The site on this bacterial DUF4034 domain-containing protein poses a problem of mixed chemistry. Aromatic rings lie among acidic side chains and exposed loop backbone, so a minibinder must cover nonpolar surface while satisfying the polar groups beside it. Nothing was tested at the bench: all structures and effects on binding are computed.

Target sequence: MLELSSPRWSELSDAYGSAAKIPELLRQLSALPSDDGRSEPWFSLWSALAHQGDVYSASFAAVPHVIAAIASSPERVTDVYFHFPAWVEICRHKNGVDVPDELVADYFDSLSRIPALVASAEEKQWSAAFTACALSATAAAKGQHELAEALLELTSSDTVGEFLEWSYDR

Starting binder sequence: SSAEKLARLKERLKDDTENFKIIYELYEKNGGKMPKLSNAYKSEFFGGNVDDPLEAALKRIEDTRRRILDVIAESQ

The two are predicted to dock like this:
Amino acid sequence: MLELSSPRWSELSDAYGSAAKIPELLRQLSALPSDDGRSEPWFSLWSALAHQGDVYSASFAAVPHVIAAIASSPERVTDVYFHFPAWVEICRHKNGVDVPDELVADYFDSLSRIPALVASAEEKQWSAAFTACALSATAAAKGQHELAEALLELTSSDTVGEFLEWSYDR
Amino acid sequence: SSAEKLARLKERLKDDTENFKIIYELYEKNGGKMPKLSNAYKSEFFGGNVDDPLEAALKRIEDTRRRILDVIAESQ
């Protein structure tokens, strides 16, 4: 994967221009911070790498690092570590965005690790939100992009209940 | 160039402002209370999980405004 020290990051793009500042945000993932919707590094990572459903060359360079953070401690990660890769891949496919040639192998190889990493979290308790995000990332890794997106809707027992009522009444 | 950076940031500011309007309309339509938003919806409009969608939308506007001011300062 593209090394965080590489000057290549400044030549990649995010939502705001050059991705030169993305490596510093990714270094903070070693502490496995959760996404509380306002705190760094996840506020800035989401804002720069998945702005309103757009994804960028820096997004594809970042995904392997997020997945490597999962691999460092699968039992400690929270839902965002699966949510972010899933969403980037959903948006890549939906919007027809090309992965830069030098990033293609690392990006898709990292996605292919997701099913095994989900299994490595087997001993932790899984909330509905974590379960939905882990399954969404697995679906995205397997090329089931619409299923991956639908799974992100099923984030609580209430949401699941609403879906089952809808499907039952079809 | 600074002009190209500003043009891109102005577009982002326009997008951020429109996002706030949409979220505020949801808030008002739901009787002055934010409805529960899906992860896909949050990703679409905020790029992530958010606790307070109105606060997050405003924070994004302020962040983009700050980036614009930085480019202006750099060009002087």
């Amino acid at each position: 994967m593209l090394e965080l020290s590489s000057p290549r990051w400044s030549e990649l793009s995010d939502a705001y221009g050059s991705a030169a500042k993305i490596p510093e945000l990714l270094r903070q993932l070693s502490a496995l911070p959760s996404d509380d919707g306002r705190s760094e590094p996840w506020f800035s990572l989401w804002s720069a790498l998945a702005h309103q459903g757009d994804v960028y060359s820096a997004s594809f360079a970042a995904v392997p690092h997020v997945i490597a953070a999962i691999a460092s401690s699968p039992e400690r990660v929270t839902d965002v570590y699966f949510h972010f890769p899933a969403w980037v891949e959903i948006c890549r496919h939906k919007n027809g965005v090309d992965v830069p040639d030098e990033l293609v192998a690392d990006y898709f190889d990292s996605l292919s690790r997701i099913p095994a990493l989900v299994a490595s979290a087997e001993e932790k308790q899984w909330s509905a939100a974590f379960t939905a995000c882990a399954l969404s990332a697995t679906a995205a890794a397997k090329g089931q992009h619409e299923l991956a997106e639908a799974l992100l809707e099923l984030t609580s027992s209430d949401t699941v209940g609403e879906f089952l009522e809808w499907s039952y009444d079809r | 160039s600074s002009a190209e950076k500003l043009a891109r940031l102005k577009e982002r500011l326009k997008d951020d402002t429109e996002n706030f309007k949409i979220i505020y309309e949801l808030y008002e339509k739901n009787g002055g209370k934010m409805p529960k938003l899906s992860n896909a919806y949050k990703s679409e409009f905020f790029g992530g999980n958010v606790d307070d969608p109105l606060e997050a939308a405003l924070k994004r506007i302020e962040d983009t405004r700050r980036r614009i001011l930085d480019v202006i300062a750099e060009s002087q």

Each variant makes one replacement in the binder and is compared with the current lead, initially the starting design.

G47E replaces a loop glycine that grazes target Trp46 and Ala50. The predicted consequence for complex formation is a loss. The variant has no reliable pose, and the loop may lack room for a charged side chain.

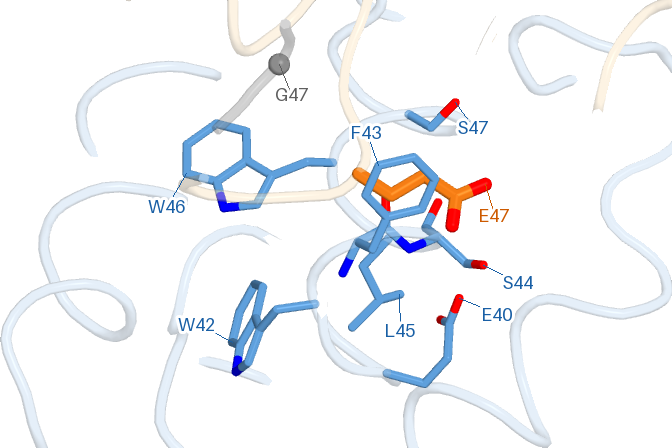
G47E overlaid on the lead's pose near target Trp46 and Ser47, with the old side chain gray, the new one orange and target residues blue. In every panel, a dashed line is a polar contact in that particular model; the text goes by what most predictions agree on, which may be fewer bonds.

R12Y changes a first-helix arginine that lies against target Tyr16 and hydrogen-bonds to His51. Modelled binding moves downward. No dependable placement emerges; a rigid ring may fit poorly where a flexible chain lay.

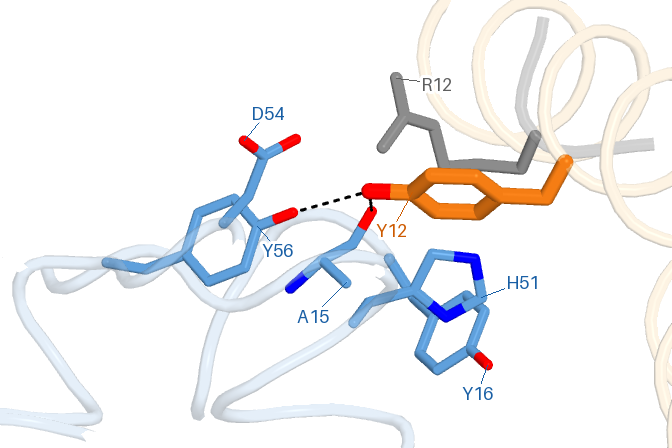
R12Y beside target Ala15, Tyr16 and His51.

S38A removes a loop hydroxyl that hydrogen-bonds to target Glu153. The replacement compromises predicted affinity. The docking is uncertain, but alanine cannot donate that bond, which plausibly contributes.

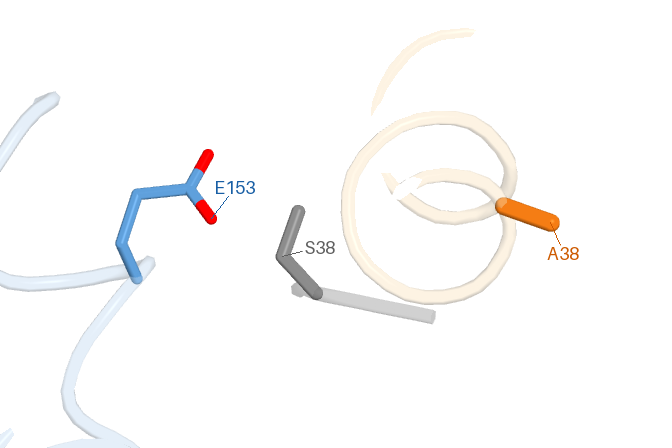
S38A overlaid on the lead's pose at target Glu153.

S38H puts an imidazole in place of the same partner of target Glu153. The computed result is a loss, with no settled pose. Histidine can donate a hydrogen bond, so serine's small size may matter along with its polarity.

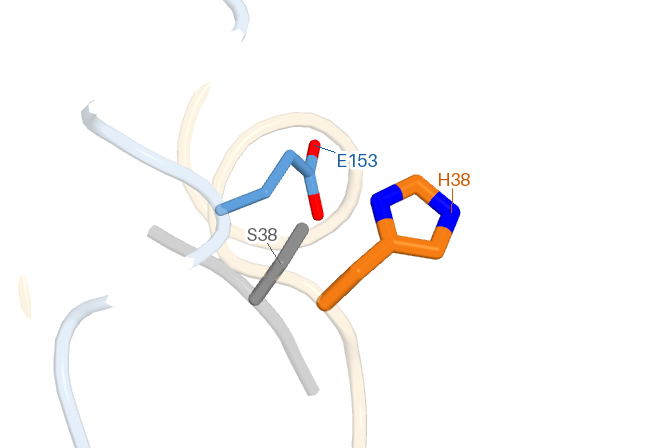
S38H beside target Glu153.

D63E lengthens a third-helix aspartate that has no persistent target contact. Relative to the current lead, modelled binding declines. The complex is poorly defined, and the contacts offer no explanation.

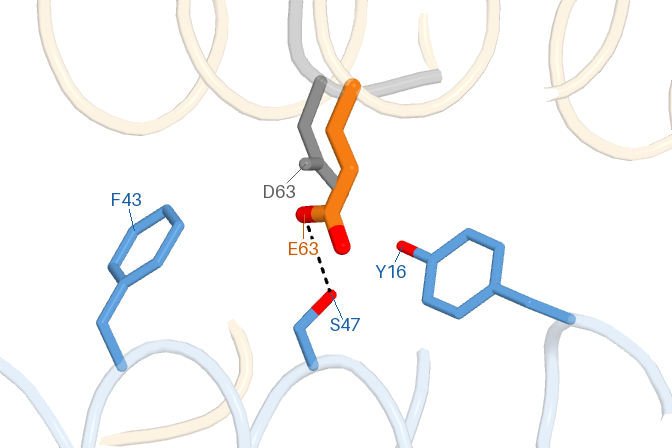
D63E near target Tyr16, Phe43 and Ser47.

N19L replaces a first-helix asparagine that brushes target Gln52. The change weakens predicted affinity. No trustworthy pose results, though a nonpolar side chain may be ill suited to this polar neighbor.

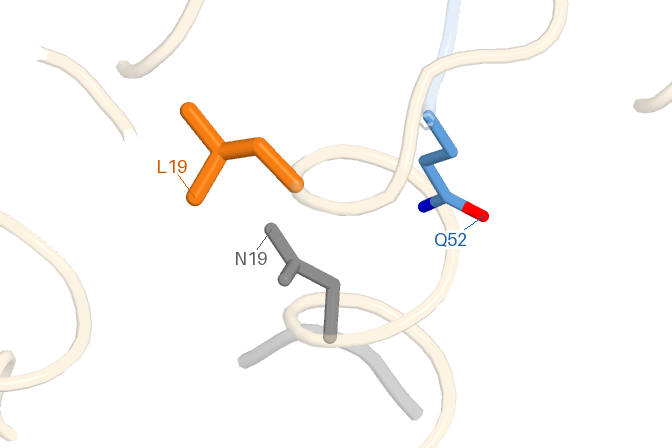
N19L overlaid on the lead's pose at target Gln52.

G47V puts a branched hydrocarbon at the glycine that skims target Trp46 and Ala50. The expected effect on complex formation is a loss, again without a reliable pose. Since glutamate and valine both fare worse, the loop probably needs glycine's small size or backbone freedom.

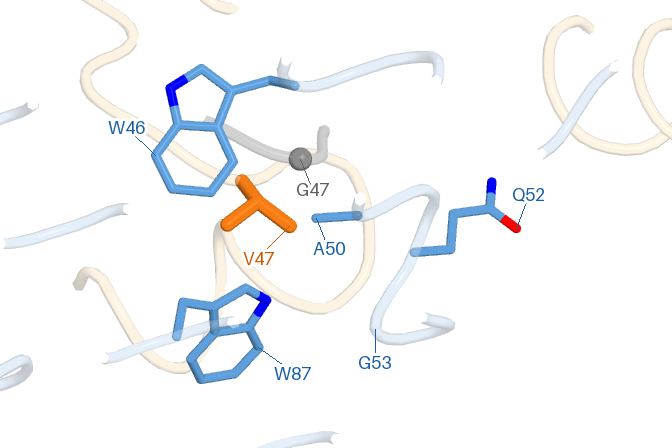
G47V near target Trp46, Ala50 and Gln52.

R60F replaces a third-helix arginine resting on target Ser47 and His51. Modelled binding moves neither up nor down, and the replacement is not kept. Phe60 retains both contacts and adds target Phe43, suggesting that packing matters more here than charge. Elsewhere, hydrogen bonds are traded: binder Ala40 gains one to target Glu153, for example, while binder Ser38 loses its own.

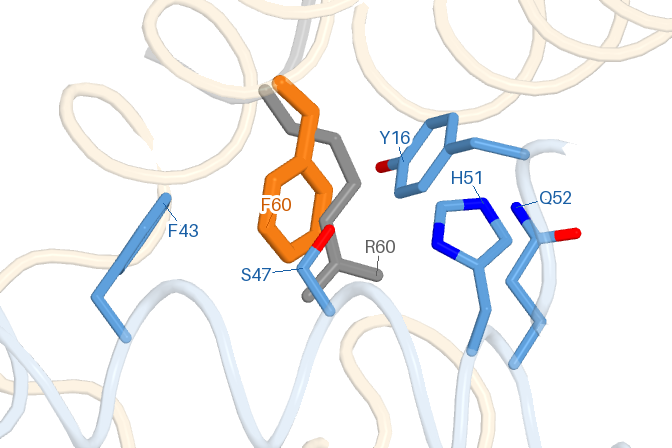
R60F among target Phe43, Ser47 and His51.

A40I enlarges a second-helix alanine that packs against target Glu153. The replacement greatly boosts predicted affinity, and this variant becomes the current lead. Ile40 reaches target Trp87, Glu149 and Leu152 as well as Glu153, to which its backbone hydrogen-bonds. It probably fills a nonpolar recess, formed partly by the glutamates' methylene groups, that alanine left empty.

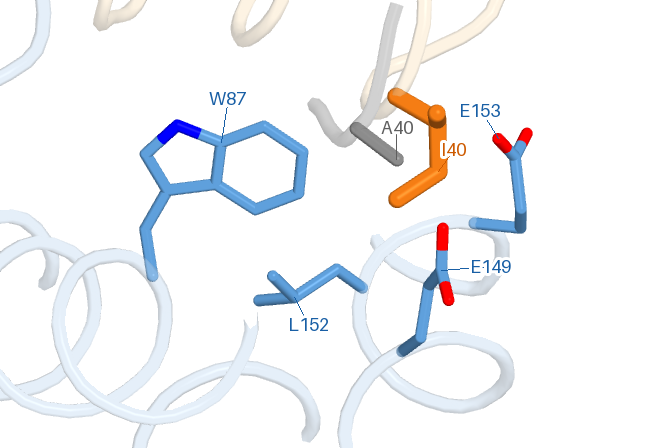
A40I among target Trp87, Glu149, Leu152 and Glu153.

D16N neutralizes a first-helix aspartate that hydrogen-bonds to target His51. The computed consequence is a loss. Asn16 bonds to target Gln52 instead, and binder Arg8 loses its hold on target Asp14, Ala15 and Gly17, although new contacts form elsewhere. The carboxylate may be the better partner for histidine, helping to seat the helix.

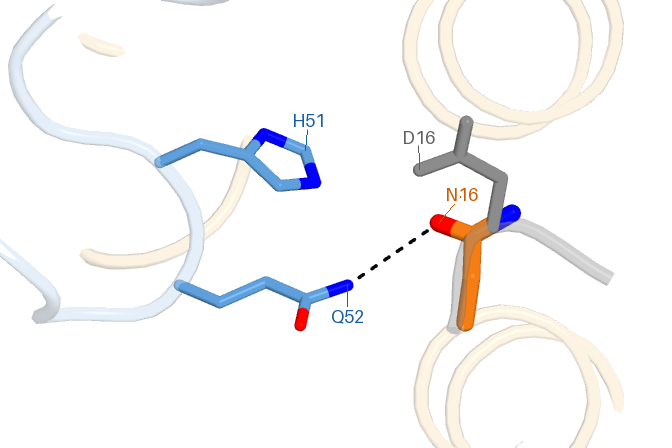
D16N beside target His51 and Gln52.

R12H replaces the arginine that, in the current lead, packs on target Ala15, Tyr16 and His51 and hydrogen-bonds to the Ala15 backbone. Modelled binding falls. His12 preserves the packing but not the bond, and binder Arg8, Asp15 and Asp16 also lose hydrogen bonds. As with tyrosine, an aromatic ring may sit awkwardly here and disturb its neighbors.

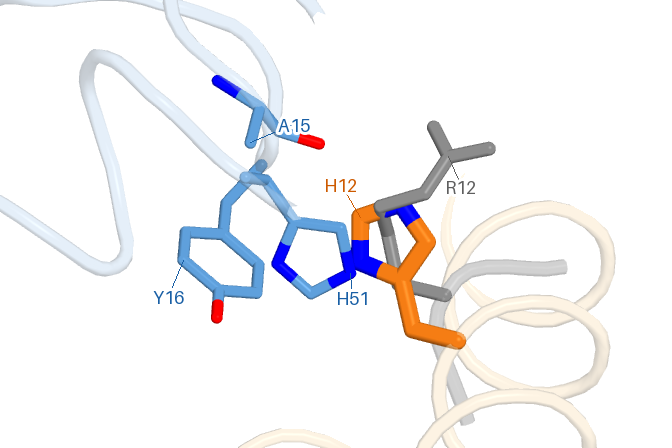
R12H beside target Ala15, Tyr16 and His51.

E55Y changes a third-helix glutamate that only lightly touches target Arg38 in the current lead, though they form a salt bridge in the starting design. Predicted affinity is severely compromised. No credible pose remains; lost charge complementarity, added bulk or both could be responsible.

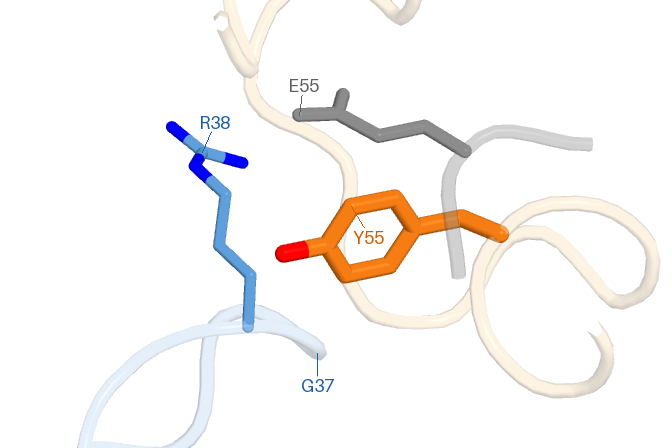
E55Y overlaid on the lead's pose near target Gly37 and Arg38.

G48E replaces a loop glycine in marginal contact with target Asp35, Trp46 and His83. The expected consequence is a large loss, and the binder cannot be placed reliably. A carboxylate could crowd the loop or be repelled by the target's nearby aspartates.

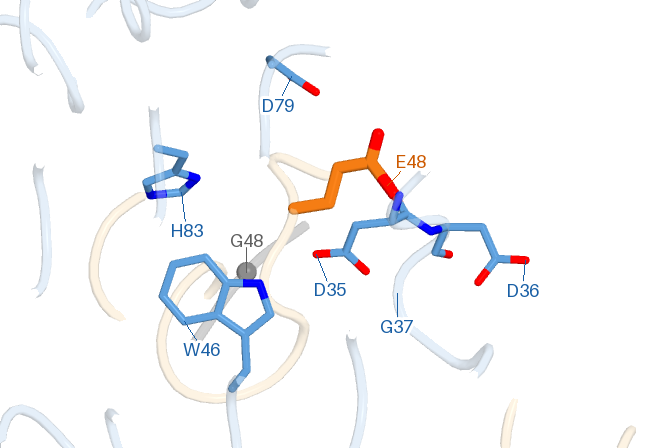
G48E near target Asp35, Asp36, Trp46, Asp79 and His83.

S43T adds a methyl group to a second-helix serine that hydrogen-bonds to target His83 and packs on Trp87. Modelled binding moves sharply upward, making this variant the current lead. Thr43 keeps both interactions and also packs against target Trp46 and His83. The methyl probably fills space among the rings while the hydroxyl retains its partner.

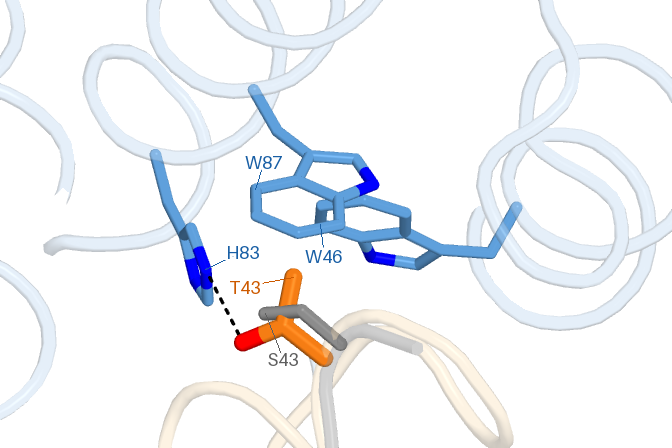
S43T among target Trp46, His83 and Trp87.

R12P substitutes proline for the arginine that contacts target Ala15, Tyr16 and His51. The replacement spares predicted affinity but brings no gain, so it is not carried forward. Pro12 touches only target Tyr16. Arginine's hydrogen bond thus appears dispensable, and the tyrosine and histidine results may reflect shape more than lost charge, although those were made in earlier leads.

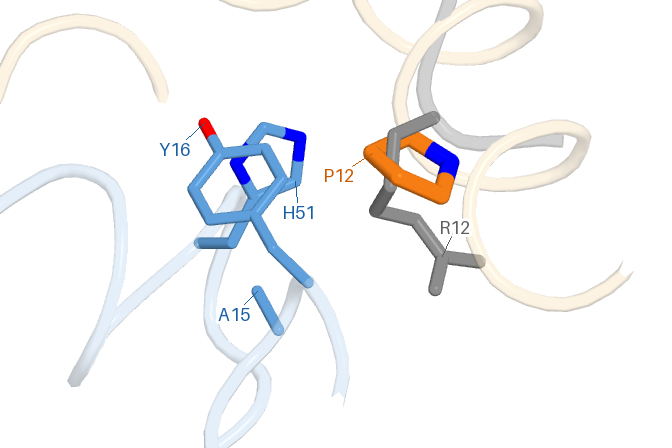
R12P beside target Ala15, Tyr16 and His51.

The best design overall is A40I/S43T. It is predicted to bind far better than the starting design, and its interface is modelled with confidence.

Final binder sequence: SSAEKLARLKERLKDDTENFKIIYELYEKNGGKMPKLSNIYKTEFFGGNVDDPLEAALKRIEDTRRRILDVIAESQ

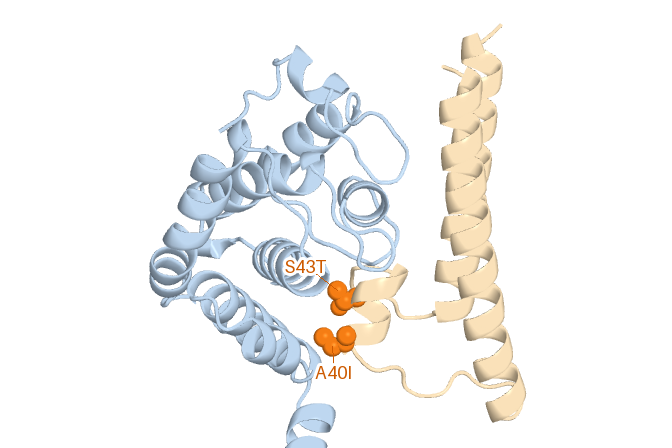
The final complex, with the target pale blue, the binder pale orange and the side chains that differ from the start as orange spheres.

The predictions chiefly favor closer packing around target Trp87. Binder position 40 is best served by a branched hydrophobic side chain reaching target Trp87 and Leu152, and position 43 by threonine, which bonds to target His83 while packing among the aromatic rings.

Around this core, the models favor a small hydroxyl at binder position 38 facing target Glu153, aspartate at 16 facing target His51, and glutamate at 55 opposite target Arg38. Binder Arg8, Leu9 and Arg67 cover target Tyr16 but were never varied. Position 60 accepts arginine or phenylalanine, and position 12 arginine or proline.

The predictions disfavor aromatic rings at binder positions 12, 38 and 55, side chains at Gly47 and Gly48, leucine at 19 and glutamate at 63. Sparse contact with this target does not mean that a position is free to change.